Scientist: The target is a DUF4347 domain-containing protein, with this sequence: MPVTDHPPLNVASPDCAKAFYAGLHPRCVRLHHAAGLADLRRVLARHRAAGLITLDLIGHSTRHHHLLRLGATPIDMLNPVVARFFRTLTLPPTIAAVRLLGCETAVSDAGRRTLRLLAHALRIPVYGTLAPLLKSHSNADGFDPAFRHLLVEAAALPTGAGRW

The starting minibinder is: MSEEELSFLLYDMMEKFFDENEDEFDEEFDFDKDSIIVFIMFLAYLYRKLGGSEEGRELIRFAVRYYEENYLQ

A model of the two together, with the target as the first chain:
Amino acid sequence: MPVTDHPPLNVASPDCAKAFYAGLHPRCVRLHHAAGLADLRRVLARHRAAGLITLDLIGHSTRHHHLLRLGATPIDMLNPVVARFFRTLTLPPTIAAVRLLGCETAVSDAGRRTLRLLAHALRIPVYGTLAPLLKSHSNADGFDPAFRHLLVEAAALPTGAGRW
Amino acid sequence: MSEEELSFLLYDMMEKFFDENEDEFDEEFDFDKDSIIVFIMFLAYLYRKLGGSEEGRELIRFAVRYYEENYLQ
């Protein structure tokens, strides 16, 4: 699966990244922290890369809907604040995909809806996860490509899952 | 309507809200700090557009409950 072999730009919620990213290589210039959308905007505004990358958003998932959180902010496209942010966001052209790296971000109805709406708003591939993410799923650069089978693209999700 | 159907309609109305009210969100408007105001403005928009029908009021009640349960604390 070519979700891409591109290196990740890692944007981690401060409250979950401590143990998960303690082992990242010191020259991973692509590790940033975001406690919300304003921080994410700042990371993207300062981003400079020579080649294609993925944007990896890393955080705990909400308890009931399994939506990825940056700090206290769930990525939920039914929240008008969140929806407007992503609707008006212009991603740097080097970002080839966005990956929502929380536990089971592609499993619930709310999670799948979020992935589809986000892909629509951003006009690039968006990925979620099919399982809880473990420390062993990451290497020195971020999410380990050996575990790409845990990822699913929004475009591959069944339309209207749960309507039946 | 199912919760999934209401969610789809709510997002559709949200896109229309942004399109029709773009001038009310100038560069100085801070969506993060003014989130409560944004919710109120959107609910008022729904009421103006849809409050005259029972179907519209069903969507409004869904939105109020969804936001109260998840974001208004």

Colleague: Every structure and outcome we discuss is a computed prediction, with nothing measured in a lab.

Scientist: The first round makes E3K, F8W and F39M in the binder. Which binds more strongly, the variant or its parent?

Colleague: The variant is predicted to be stronger, and becomes the parent. On helix 1, Phe8 has no steady contact, whereas the larger Trp8 lies against the target's Arg116, Leu117 and His120. Met39 keeps the old phenylalanine's contacts with target Asn79 and Pro80, and position 3 stays out of contact. The indole's added surface is a plausible cause, but no mutation is tested alone.

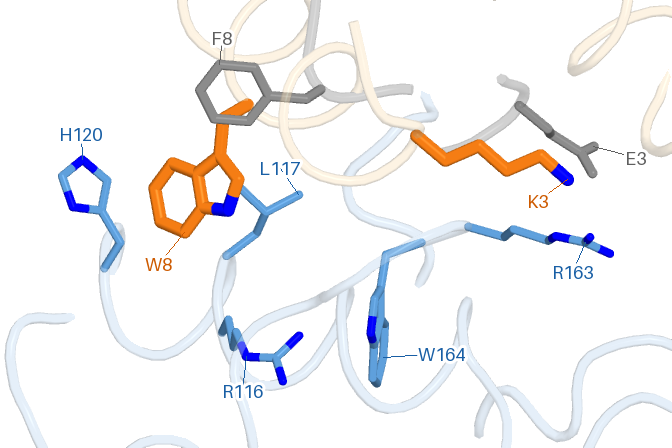
F8W and E3K are shown with target Arg116, Leu117 and His120, with old side chains gray, new ones orange and target residues blue. Here and below, any dashes link polar atoms that lie close in one sampled model; the description keeps to bonds found in a majority of the models.

Scientist: Does binding rise after L10V and D32Y?

Colleague: No, predicted binding falls sharply. In the parent, Leu10 only grazes target Leu78, and Asp32 grazes target Thr73. The variant cannot be placed reliably, and such light contacts don't explain why.

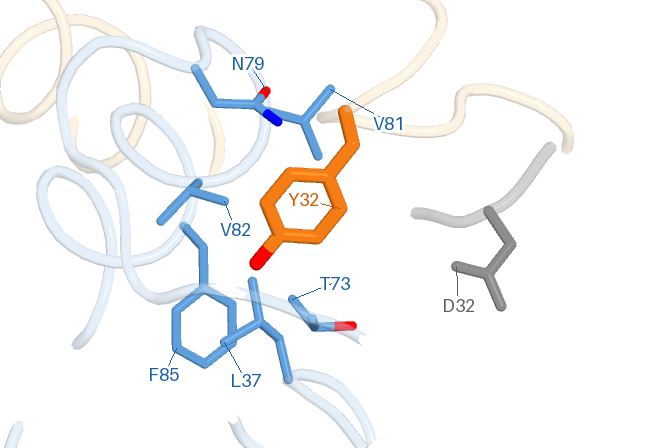
D32Y is laid onto the parent's pose, near target Thr73, Val81 and Val82.

Scientist: Could E4R with D32V boost affinity?

Colleague: No, the pair is expected to reduce it greatly, leaving the binding position uncertain. The parent's Glu4 forms a salt bridge with target Arg116, which an arginine might repel. Asp32 is also replaced again, so either mutation could be responsible.

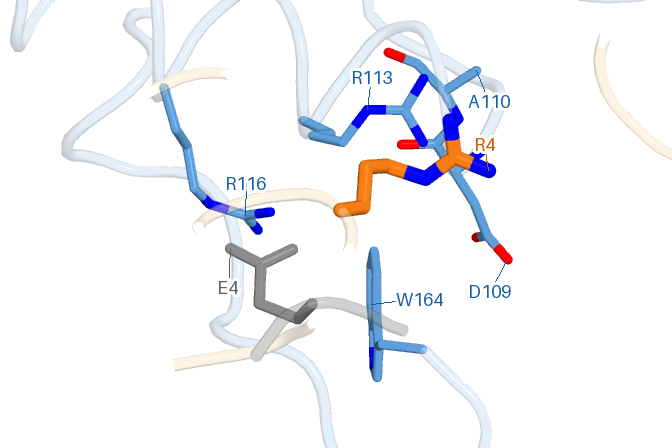
E4R is overlaid on the parent's pose, beside target Arg113, Arg116 and Trp164.

Scientist: How does F18V with Y66L rank against the parent?

Colleague: The parent is predicted to bind far more strongly. Its Phe18 rests on target Pro80 and Arg84, while Val18 reaches only the arginine. On helix 3, Leu66 still touches target Leu78 but lacks the tyrosine's hydrogen bonds to target Asp76 and Arg113. Both losses may matter.

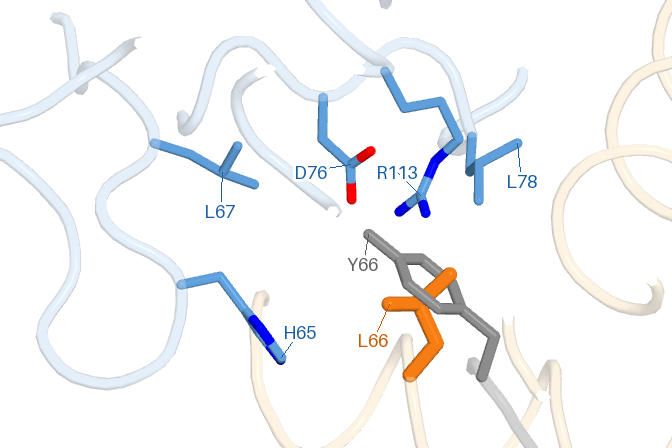
Y66L is shown with target Asp76, Leu78 and Arg113.

Scientist: Does D26G raise binding?

Colleague: Yes, modelled binding rises, and this becomes the parent. The binder's Asp26 sits in a loop without a steady partner, and Gly26 just brushes target Arg84. Elsewhere, binder Phe29 gains contact with that arginine, and binder Tyr71 with target Pro74. Glycine's flexibility may let the loop settle closer.

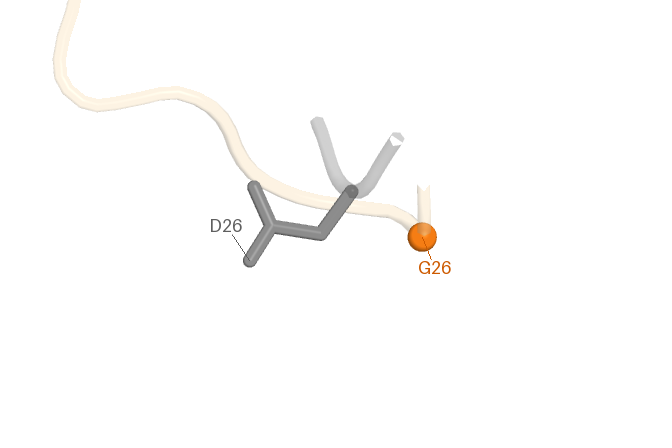
D26G is shown with no target residue near enough to draw.

Scientist: Could V38K strengthen binding?

Colleague: No, it is predicted to weaken it severely, and no dependable pose emerges. Val38, on binder helix 2, sits against target Pro80 and Val81. Lysine would probably bring an unpaired charge onto that nonpolar patch.

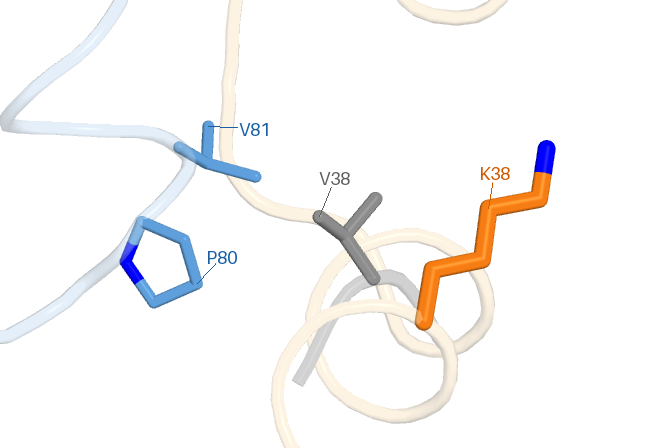
V38K is laid onto the parent's pose, beside target Pro80 and Val81.

Scientist: Which is stronger, F42M or the parent?

Colleague: The parent has the stronger computed binding. Both side chains on helix 2 touch target Pro80, but a flat aromatic ring may suit proline better than flexible methionine does. Binder Tyr71 also loses contact with target Pro74.

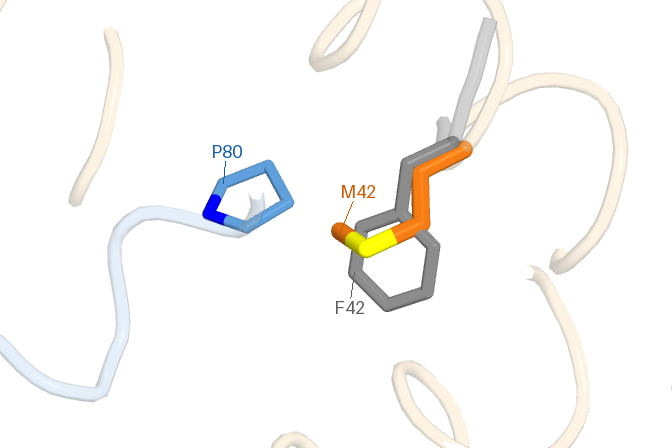
F42M is shown with target Pro80.

Scientist: Does binding go up with S7D?

Colleague: No, it stays about flat in the prediction, so the parent keeps Ser7. That serine touches target Leu78 and Arg113, whereas aspartate leaves the leucine and forms a salt bridge with the arginine. Meanwhile, binder Glu4 loses its bridge to target Arg116, so the gains and losses may cancel.

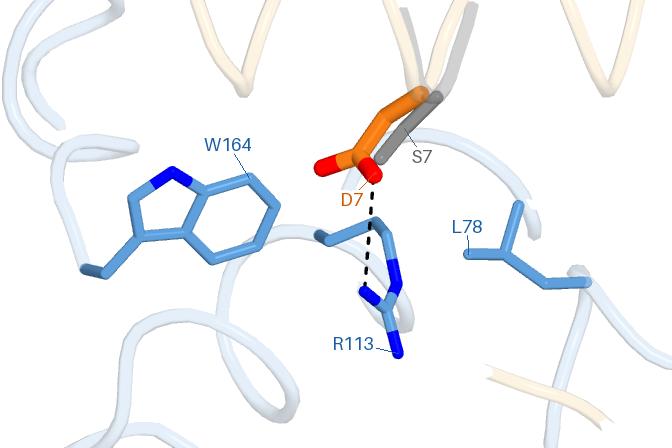
S7D is shown with target Leu78, Arg113 and Trp164.

Scientist: Could L6V, F42L and Y67V together improve affinity?

Colleague: No, expected affinity drops steeply. Tyr67, on binder helix 3, hydrogen-bonds to the backbone of target Leu78 and leans on target Pro80, and valine does neither. Binder Leu42 still meets that proline, while position 6 loses a faint touch on target Trp164. Losing the tyrosine could explain much, though the effects aren't separated.

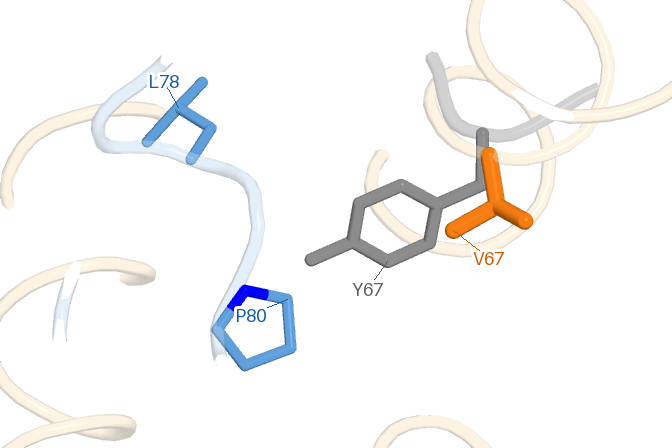
Y67V is shown with target Leu78 and Pro80.

Scientist: How do Y11F, M14L and F31E together compare with the parent?

Colleague: The parent is predicted to be much stronger, and the variant's placement is unresolved. Binder Tyr11 contacts the target's Met77, Ala83, Leu117 and His120, and binder Met14 covers target Leu78 through Pro80. Binder Phe31 only skims target Val81, but a charge could be costly near that nonpolar residue. Any of the three might contribute.

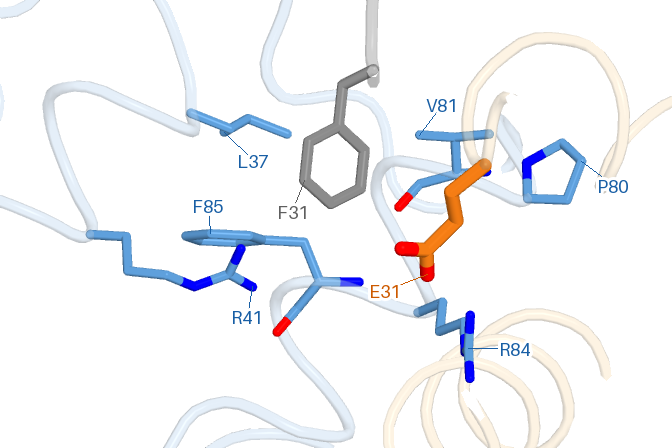
F31E is overlaid on the parent's pose, near target Val81, Arg84 and Phe85.

Scientist: Does binding rise after F29D and Y67R?

Colleague: No, computed binding falls a long way. In the binder's loop, Asp29 trades the phenylalanine's packing against target Arg84 for a salt bridge. Binder Arg67 keeps neither the backbone hydrogen bond to target Leu78 nor the contact with target Pro80. The new charge pair apparently cannot make up for the lost rings.

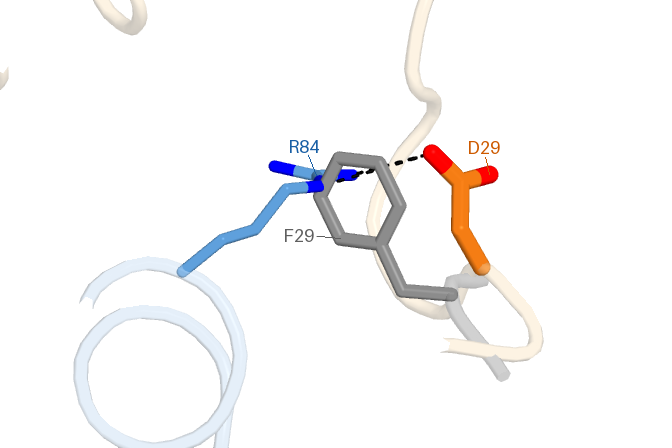
F29D is shown by target Arg84, with the parent laid onto the new pose.

Scientist: Could R65K, Y66L and Y67L tighten binding?

Colleague: No, they are predicted to loosen it greatly, and the binder shifts. Position 65 has no steady contact either way. Binder Leu66 still touches target Leu78, but Leu67 disengages, and the tyrosines' hydrogen bonds to the target's Asp76, Arg113 and Leu78 backbone vanish. Hydrophobicity alone seems insufficient here.

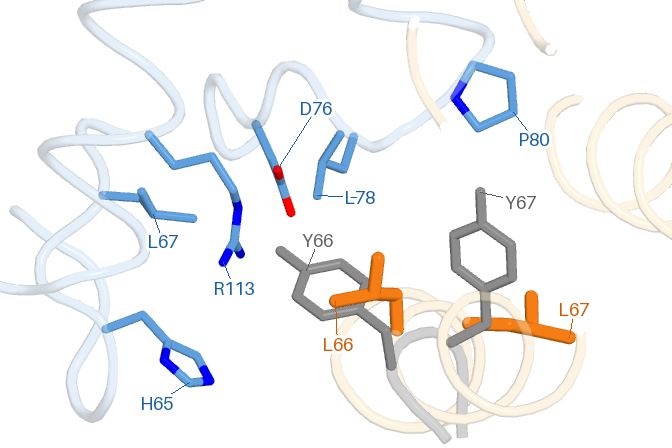
Y66L and Y67L are shown with target Asp76, Leu78, Pro80 and Arg113.

Scientist: Which binds more strongly, the parent or M14F with R65V?

Colleague: Neither, as they look equivalent in the prediction, so the parent stays. Binder Phe14 keeps methionine's contacts with target Leu78 through Pro80 and adds target Ala83, while position 65 remains unengaged. Losses elsewhere, including binder Asp19's salt bridge to target Arg87, may offset the gains.

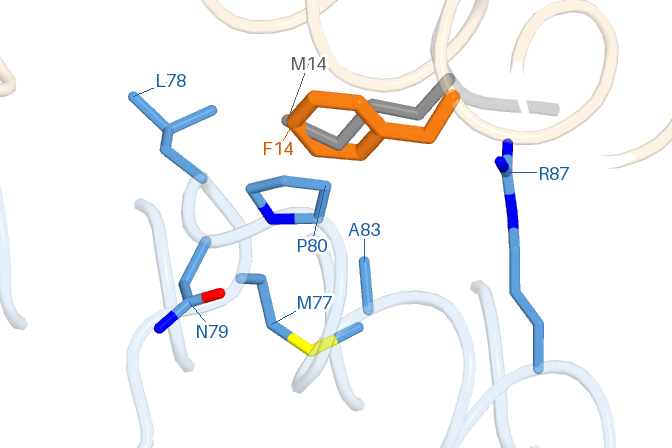
M14F is shown with target Leu78, Asn79, Pro80 and Ala83.

Scientist: Does binding increase with Y11L and M13Q?

Colleague: Yes, predicted binding rises, and both mutations carry forward. Of the tyrosine's partners, binder Leu11 keeps only target Leu117, and position 13 has no steady contact before or after. Nearby, binder Ser7 gains a hydrogen bond to target Arg113, and binder Leu10 meets target Leu78. Helix 1 may seat better, though the contacts don't settle why.

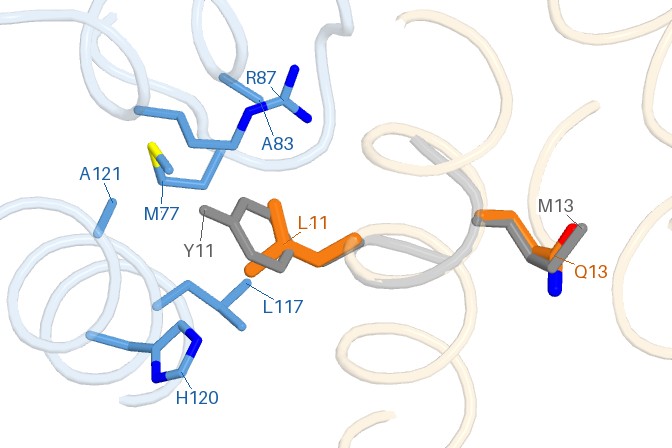
Y11L and M13Q are shown with target Met77, Ala83, Leu117 and His120.

Scientist: Could F18H with D32E boost affinity?

Colleague: No, modelled affinity is much lower, and the pose moves. Binder His18 loses the phenylalanine's hold on target Pro80 and Arg84, while binder Glu32 merely brushes target Val81. Binder Glu28's salt bridge to target Arg41 also disappears.

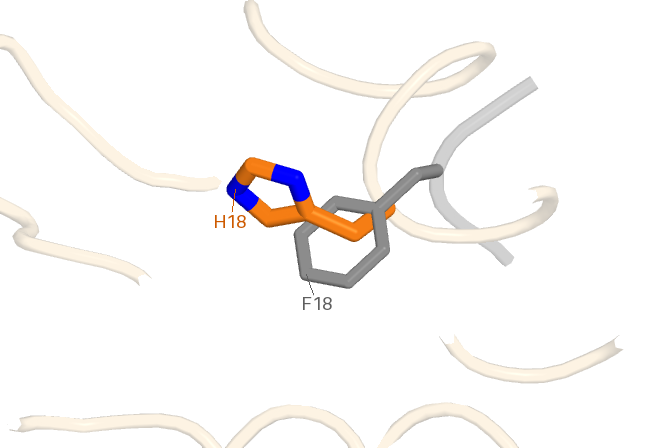
F18H is shown with the parent laid onto the new pose and no target residue close enough to draw.

Scientist: How does F18H alone rank against the parent?

Colleague: The parent is predicted to be far stronger, and the variant has no reliable placement. This mutation is therefore damaging by itself. The smaller, more polar imidazole probably cannot replace a phenyl ring against target Pro80 and Arg84.

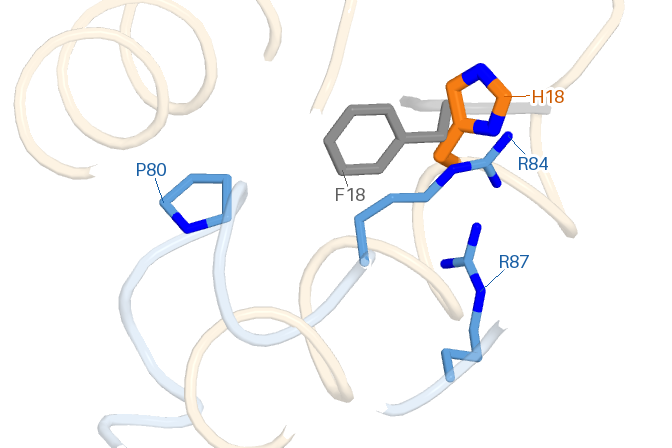
F18H is laid onto the parent's pose, beside target Pro80, Arg84 and Arg87.

Scientist: Does binding rise after F31S?

Colleague: No, expected binding falls sharply, with no clear docking position. In this parent, Phe31 on helix 2 nestles against target Thr73, Pro74 and Val82. Small, polar serine would presumably leave that patch uncovered.

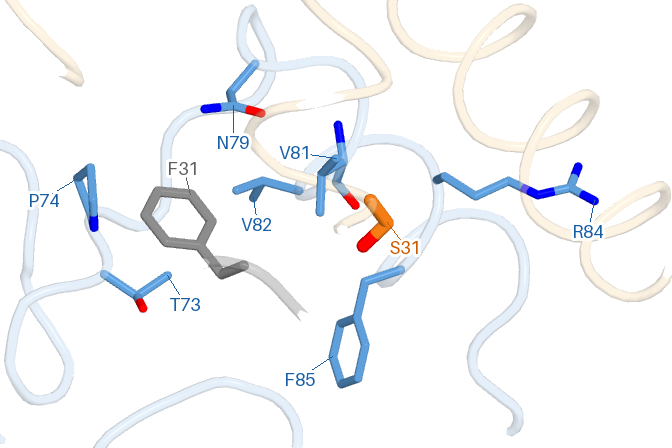
F31S is overlaid on the parent's pose, near target Thr73, Pro74 and Val82.

Scientist: Which design is best overall?

Colleague: The one carrying E3K, F8W, Y11L, M13Q, D26G and F39M. It is predicted to bind far better than the start, with a confidently modelled interface. Its sequence is: MSKEELSWLLLDQMEKFFDENEDEFGEEFDFDKDSIIVMIMFLAYLYRKLGGSEEGRELIRFAVRYYEENYLQ

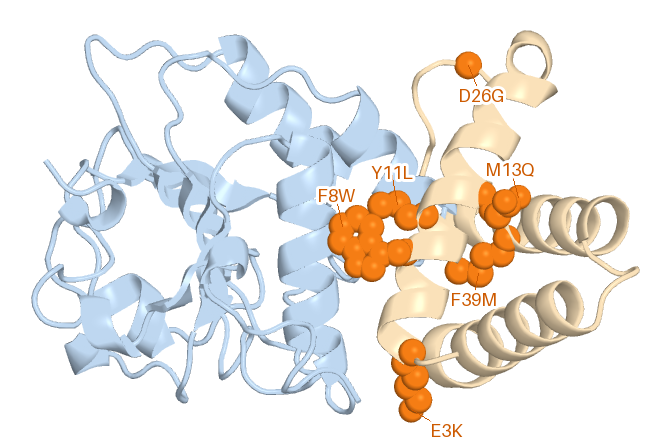
The final complex shows the target in pale blue and the binder in pale orange, with side chains that differ from the start as orange spheres.

Scientist: So what does this target want from a binder?

Colleague: The predictions favor nonpolar cover around the target's Leu78, Pro80 and Val81. Single mutations support keeping phenylalanine at binder positions 18, 31 and 42, and valine at 38. Combined mutations suggest keeping binder Tyr66 and Tyr67, which hydrogen-bond to the target's Asp76 and Leu78 backbone.

They also favor glycine at binder position 26 and, with less certain individual credit, a broad tryptophan at 8, leucine at 11 and glutamate at 4, facing target Arg116. Binder positions 14 and 39 appear to accept either methionine or phenylalanine. The predictions argue against putting polar or charged side chains at 18, 31 or 38, or giving up the paired tyrosines, and an added salt bridge is no assurance of a gain.